Minibinder designs against the flagellar protein FliT from unclassified Candidatus Arthromitus

Target sequence: MEELVYNQLKIFKDLTMRIIDAVNFEDTELVLDLMDERQIILNELDGCDKDVLIKCANDLDIIKMDLLLESLMKNKISDIYNEIKNISRERKTVQAYNNNNSSNYSAFVYEV

Starting binder: MSEEEAAAAAAALSSEEFKKLLEELVEKLKEEGVDDEDIEVFAAIVELASPLVSGTANLLKTGQVPDEYTSNEEFKAIVRAFLQ

The two are predicted to dock like this:
Amino acid sequence: MEELVYNQLKIFKDLTMRIIDAVNFEDTELVLDLMDERQIILNELDGCDKDVLIKCANDLDIIKMDLLLESLMKNKISDIYNEIKNISRERKTVQAYNNNNSSNYSAFVYEV
Amino acid sequence: MSEEEAAAAAAALSSEEFKKLLEELVEKLKEEGVDDEDIEVFAAIVELASPLVSGTANLLKTGQVPDEYTSNEEFKAIVRAFLQ
Repeated sequence: MEELVYNQLKIFKDLTMRIIDAVNFEDTELVLDLMDERQIILNELDGCDKDVLIKCANDLDIIKMDLLLESLMKNKISDIYNEIKNISRERKTVQAYNNNNSSNYSAFVYEV
Repeated sequence: MSEEEAAAAAAALSSEEFKKLLEELVEKLKEEGVDDEDIEVFAAIVELASPLVSGTANLLKTGQVPDEYTSNEEFKAIVRAFLQ
């Protein structure tokens, strides 16, 4: 039982390390796939003895690893915040340009 | 530092801190005039990040794992579309 929990949490830790790398490489699909794999491990551990879980998590330094991921995600949230502002600003610029042109009456000259 | 204290600190940091961060940034995006659709995408991304960290702390404290982010395929699809 304890060995099973330890092995599953070891896989969880490895998945967390791979998520951190995938975030740094900006591989969004890999991040989401790894999150799904990590959730499967958590679901398999649901209802396990809490004392065993805590012991194994401490032996593997899992809390420290999760804090590193949290810090990385906060940085990415800040980056995404700025990107959303840029996309919104660019969209409004395009919309303003298109609105000015929507009633546009074209005058053109044929040259022979 | 005790094992339980470390787990409690991680849970408090991830859950409440992400909620406060989301609220602050959403208000700033509204003040900047960002459309509600873009704010919804941003909120989905922040909500997805919260279960990454809080899932472990909740498991260690309660022996239960929240299912909310596994059932949020709709939000995951929004995040996937935006981050591409």

All structures and binding outcomes here are computed predictions, not measurements.

Design 1. The starting binder, our first incumbent, receives two replacements: tyrosine 69 to alanine and isoleucine 78 to valine. Tyr69, in a loop, rests against target Gln39; Ile78, in helix 4, has no lasting target contact. The variant is predicted to bind about as well. Neither new residue holds onto the target, so the Gln39 contact looks dispensable. The incumbent stays.

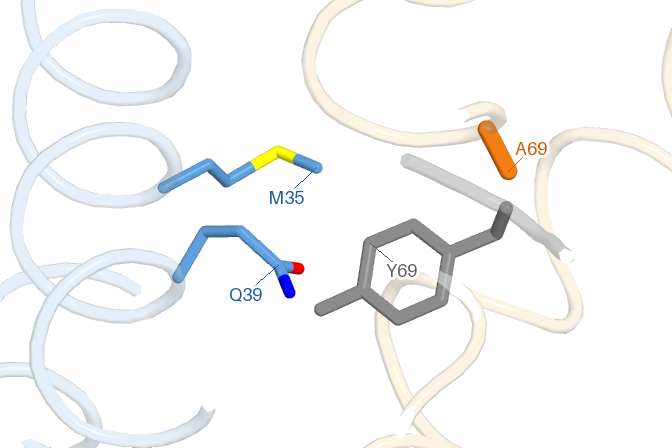
Tyrosine 69 to alanine near target Met35 and Gln39, with the old side chain gray, the new one orange and target residues blue. Only one of the repeated predictions is pictured each time, with dashes for its possible hydrogen bonds; a bond that most other predictions lack is treated as absent in the text.

Design 2. Leucine 29 goes to phenylalanine and leucine 59 to isoleucine. Leu29 (helix 1) lies against target Tyr81 and Lys85, and Leu59 (helix 3) against target Leu42, Leu45 and Leu53. Predicted binding is preserved. Phe29 adds target Ile84, while Ile59 trades Leu45 for target Leu9 and Phe12. Both sites seem to accept another sizable hydrophobic residue, but neither replacement is kept.

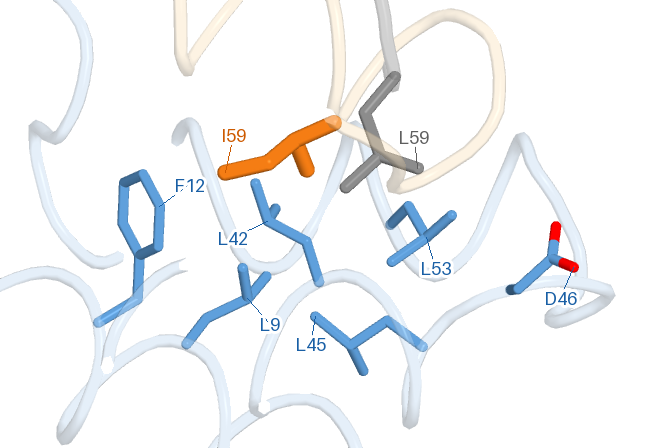
Leucine 59 to isoleucine among target Leu9, Phe12, Leu42, Leu45 and Leu53.

Design 3. Leucine 29 goes to alanine and glutamate 68 to aspartate. Leu29 touches target Tyr81 and Lys85; the loop residue Glu68 has no regular partner. Together, the replacements push predicted binding downward. No reliable pose emerges. Lost hydrophobic bulk at 29 is a plausible cause, given that phenylalanine is tolerated, though Asp68 may contribute.

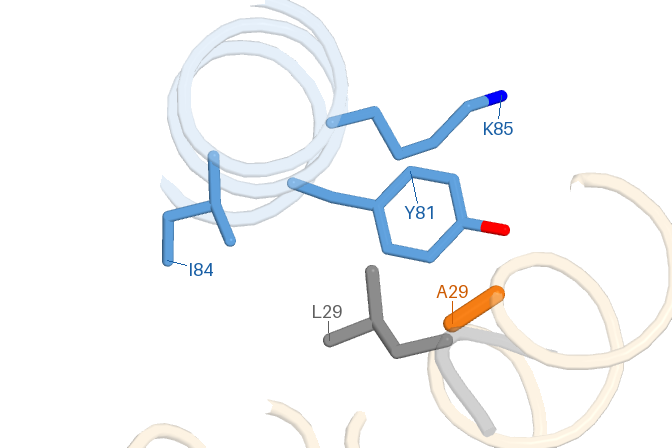
Leucine 29 to alanine, overlaid on the incumbent's pose near target Tyr81, Ile84 and Lys85.

Design 4. Glutamate 5 goes to glutamine, at a helix 1 position without persistent target contact. The replacement has no effect on predicted binding. Gln5 also stays clear of the target, so this charge probably matters little. The incumbent stands.

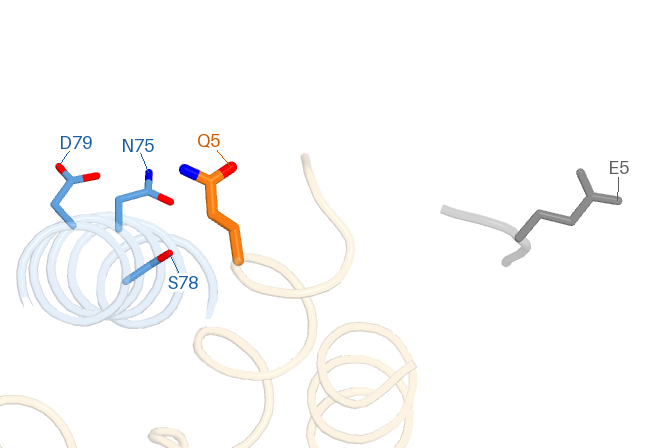
Glutamate 5 to glutamine, with target Asn75, Ser78 and Asp79.

Design 5. Glutamate 32 goes to histidine and leucine 83 to methionine. Glu32 (helix 1) leans on target Lys85, and Leu83 (helix 4) on target Thr28. The variant is predicted to bind worse. Its placement is uncertain. Removing a negative charge beside a lysine could be costly, but the two replacements cannot be separated here.

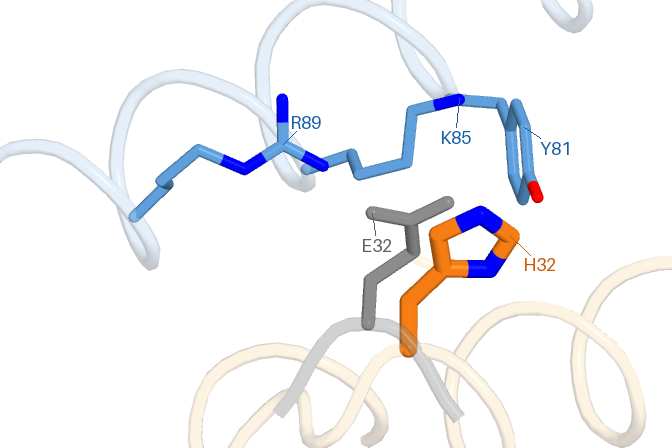
Glutamate 32 to histidine near target Tyr81, Lys85 and Arg89.

Design 6. Alanine 6 goes to lysine and glutamine 64 to lysine. Ala6 (helix 1) grazes target Ile63, and the loop residue Gln64 grazes target Asp46. Predicted binding is roughly preserved. The pose is unreliable, however, so the tie is doubtful and we cannot say what either lysine touches. Neither is kept.

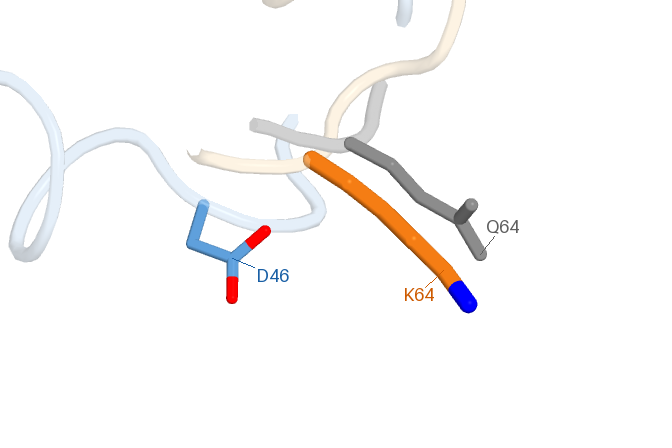
Glutamine 64 to lysine beside target Asp46.

Design 7. Tyrosine 69 goes to phenylalanine, removing the hydroxyl from the ring that meets target Gln39. This leaves predicted binding essentially where it was. Phe69 settles against target Met35 instead, a reasonable nonpolar pairing that brings no evident gain. The incumbent remains.

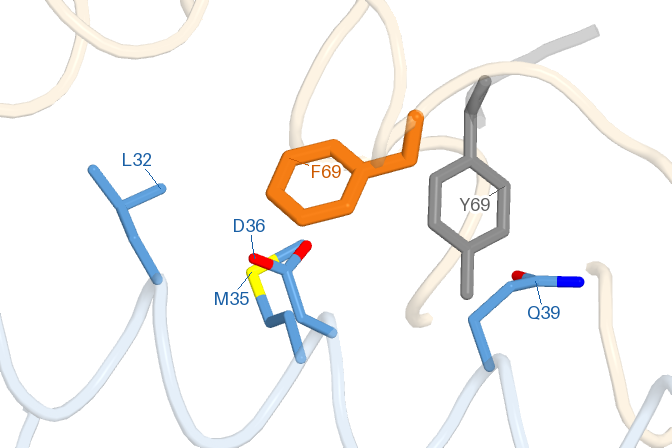
Tyrosine 69 to phenylalanine near target Leu32, Met35, Asp36 and Gln39.

Design 8. Phenylalanine 18 goes to glycine and leucine 60 to aspartate. Phe18 (helix 1) covers target Glu70, Lys74 and Ile77; Leu60 (helix 3) nestles among target Leu53, Ile54, Ala57 and Ile63. The pair weakens predicted binding. No trustworthy pose is found. Either could be responsible: glycine removes the ring and tends to destabilize helices, while aspartate brings charge to a hydrophobic patch.

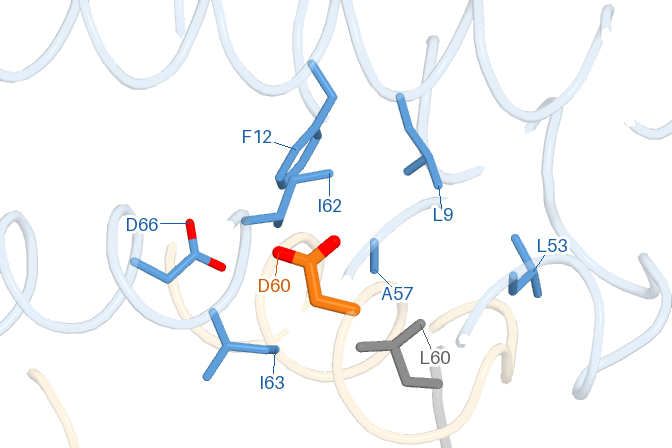
Leucine 60 to aspartate, overlaid on the incumbent's pose near target Leu53, Ala57 and Ile63.

Design 9. Leucine 83, which touches target Thr28, goes to valine. The variant is expected to bind about as well. Val83 keeps Thr28 and also meets target Glu26 and Val31, a reminder that added contacts need not improve a design. It is not carried forward.

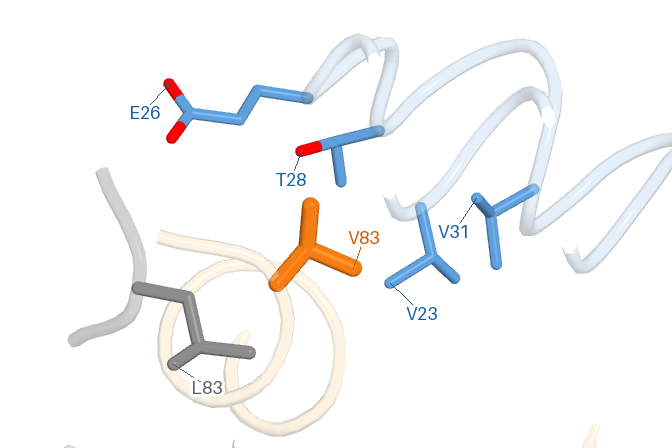
Leucine 83 to valine near target Glu26, Thr28 and Val31.

Design 10. Glutamate 32, next to target Lys85, goes to lysine. Predicted binding is impaired. There is no dependable pose, but this lone replacement implicates position 32. Both histidine and lysine remove its negative charge, suggesting that Lys85 prefers an acidic neighbor; lysine may also repel it.

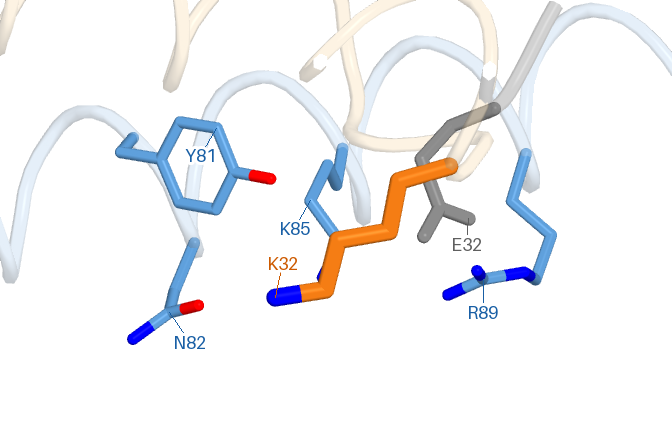
Glutamate 32 to lysine, overlaid on the incumbent's pose near target Tyr81, Lys85 and Arg89.

Design 11. Leucine 21 goes to tryptophan and valine 65 to alanine. Leu21 (helix 1) contacts target Ile77, and the loop residue Val65 contacts target Leu42. The pair pushes predicted binding sharply upward. Trp21 spans Ile77 and target Lys74, while Ala65 keeps Leu42 and gains a backbone hydrogen bond with target Asp46. Binder Glu17 loses its salt bridge to Lys74 but also its unfavorable closeness to target Glu70. The large ring may cover more surface, and the small alanine may let the loop approach, but neither can be credited alone. This becomes the incumbent.

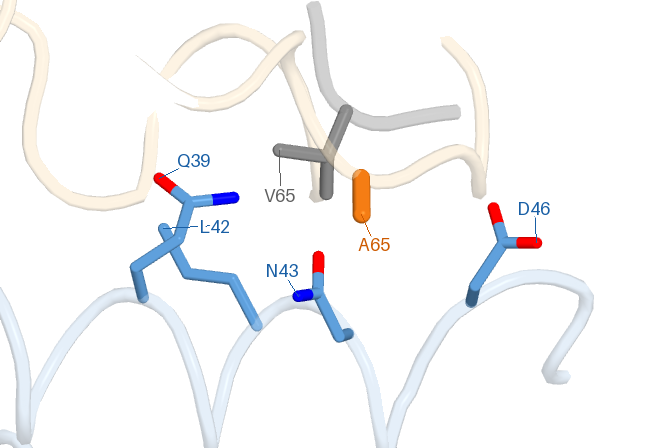
Valine 65 to alanine near target Gln39, Leu42, Asn43 and Asp46.

Design 12. Phenylalanine 42 goes to histidine. Phe42 (helix 2) sits against target Ile77, Ile80, Tyr81 and Ile84. The replacement weakens predicted binding. His42 retains only Tyr81 and Ile84, and its smaller, more polar ring probably suits this isoleucine-rich surface poorly.

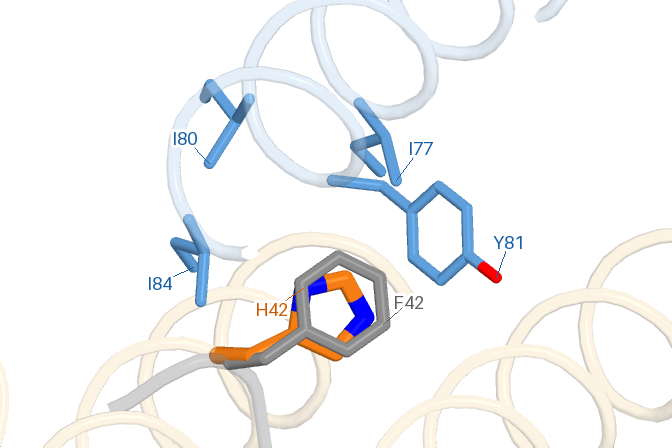
Phenylalanine 42 to histidine among target Ile77, Ile80, Tyr81 and Ile84.

Design 13. Leucine 48 goes to valine and glutamine 84 to phenylalanine. Leu48 (helix 2) touches target Leu32; the terminal Gln84 has no stable partner. The variant is predicted to bind about as well. Val48 adds target Met35, and Phe84 reaches target Glu26, Thr28 and Lys76, polar neighbors that may offer a ring little. The incumbent stays.

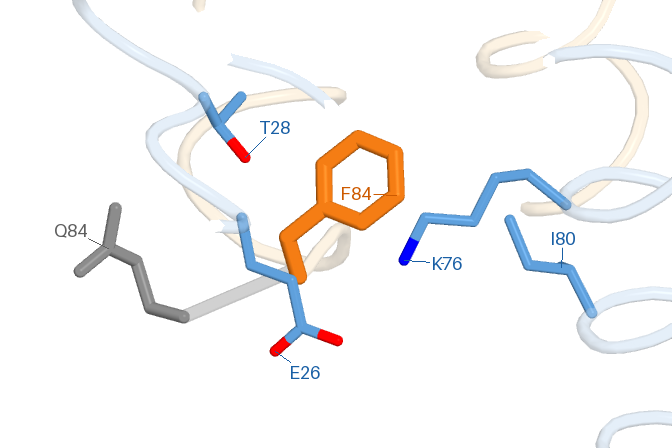
Glutamine 84 to phenylalanine near target Glu26, Thr28 and Lys76.

Design 14. Tyrosine 69, now resting on target Met35, goes to phenylalanine. Predicted binding is preserved. Phe69 keeps Met35 and adds target Leu32, so the hydroxyl again seems unnecessary. The incumbent is unchanged.

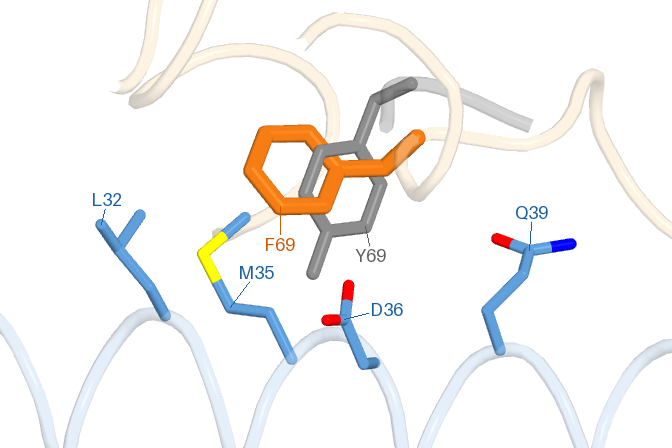
Tyrosine 69 to phenylalanine beside target Leu32, Met35 and Asp36.

Design 15. Alanine 11 goes to histidine. Ala11 (helix 1) only brushes target Ile63. The replacement pushes predicted binding upward. His11 lies against Ile63 and hydrogen-bonds to target Asp66. A ring that offers both a flat face and a hydrogen-bond donor likely suits this mixed site. This becomes the incumbent, retaining Trp21 and Ala65.

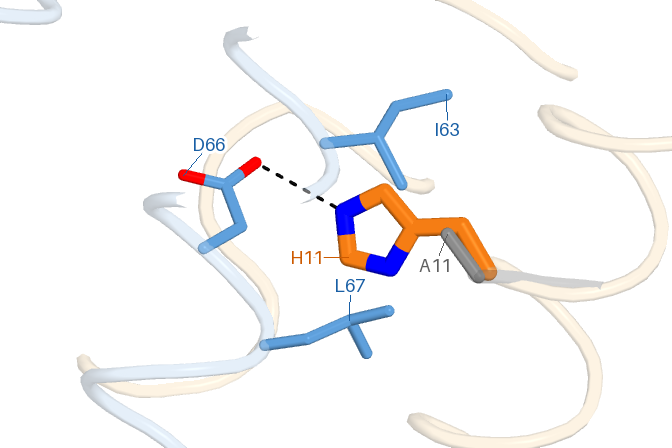
Alanine 11 to histidine near target Ile63, Asp66 and Leu67.

Design 16. Glutamate 5 goes to glutamine and phenylalanine 82 to tyrosine. Glu5 now sits near the similarly charged target Asp51; Phe82 (helix 4) makes no consistent target contact. The pair has no appreciable effect on predicted binding. Gln5 skims target Asp51 and Ile54, and Tyr82 skims target Glu83, Ile84 and Ile87. Any repulsion from Asp51 is probably minor. Neither replacement is kept.

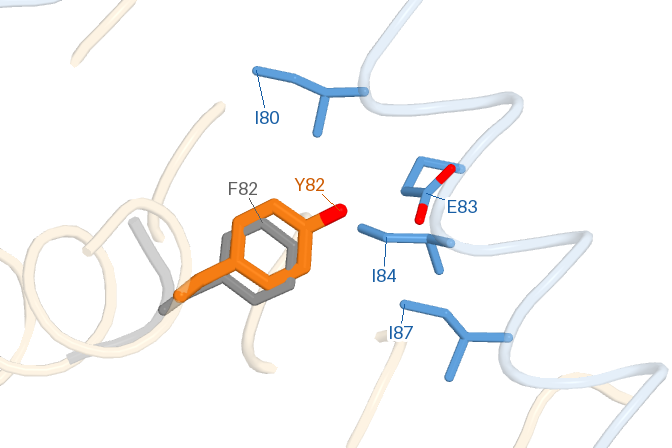
Phenylalanine 82 to tyrosine near target Glu83, Ile84 and Ile87.

Design 17. Alanine 8 goes to leucine and glutamine 84 to arginine. Ala8 (helix 1) lightly touches target Ile54 and Ile63; Gln84 remains unengaged. The variant is predicted to bind worse. Leu8 sits more closely against both isoleucines, and Arg84 finds no partner. Binder Leu52 and Arg80 lose contact with target Val31 and Leu32, respectively, but the contacts give no clear explanation.

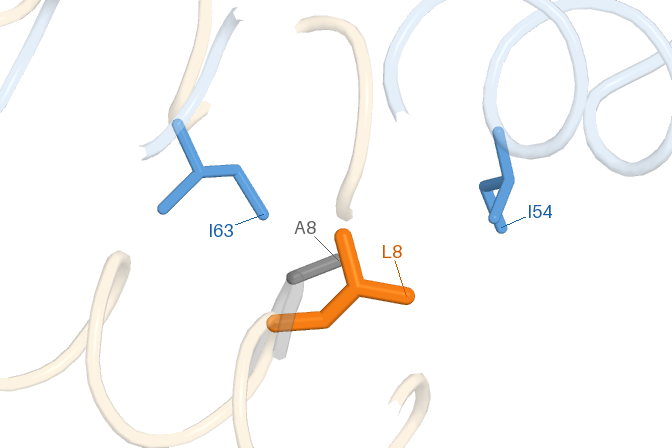
Alanine 8 to leucine beside target Ile54 and Ile63.

Design 18. Tyrosine 69 goes to alanine. In this incumbent, Tyr69 lies against target Met35 and Asp36 and hydrogen-bonds to Asp36 and the backbone of target Leu32. Predicted binding is preserved. Ala69 holds none of these contacts, so, like the earlier replacements here, it suggests that the tyrosine contributes little. The incumbent stays.

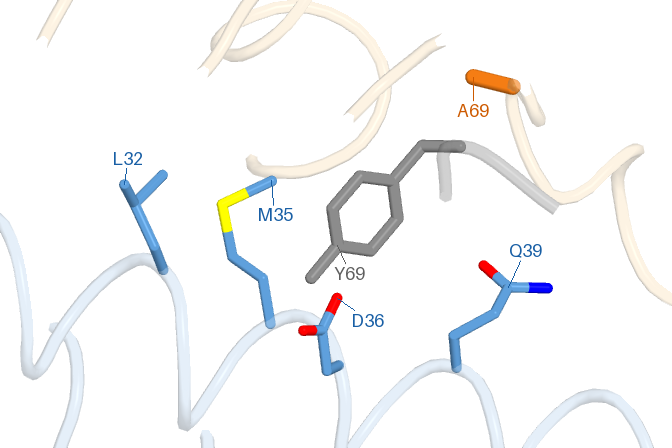
Tyrosine 69 to alanine near target Leu32, Met35, Asp36 and Gln39.

The best overall is design 15, carrying His11, Trp21 and Ala65. It is predicted to bind far better than the start, with a confidently modelled interface.

Final binder: MSEEEAAAAAHALSSEEFKKWLEELVEKLKEEGVDDEDIEVFAAIVELASPLVSGTANLLKTGQAPDEYTSNEEFKAIVRAFLQ

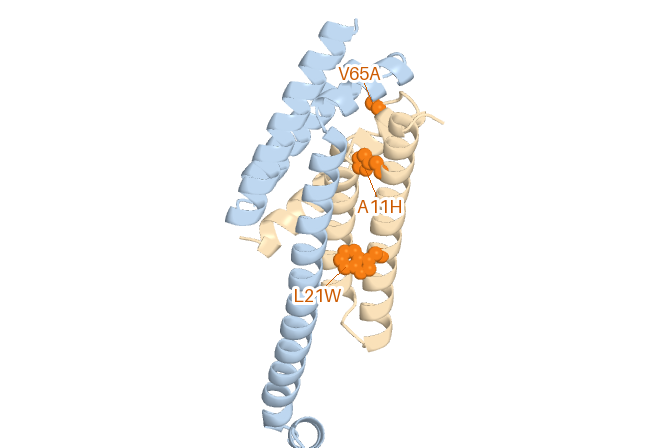
The final complex, with the target pale blue, the binder pale orange and side chains that differ from the start as orange spheres.

The predictions favor large hydrophobic side chains along the target helix bearing Ile77, Ile80, Tyr81 and Ile84, especially phenylalanine at binder position 42. They favor tryptophan at 21 together with alanine at 65, histidine at 11 facing target Asp66, and glutamate at 32, which forms a salt bridge with target Lys85 in the final model. Binder Phe18, Leu29, Leu59 and Leu60 also supply hydrophobic contact, though they change only in paired replacements. Binder Leu52 and Thr56, meeting target Met35 and Asp66 respectively, are untested.

The predictions argue against histidine at 42, lysine at 32 and, less directly, stripping side chains from 18 or 29, placing a charge at 60, or combining Leu8 with Arg84. Positions 5 and 69 tolerate the replacements tried, however important the hydrogen bonds of Tyr69 may look.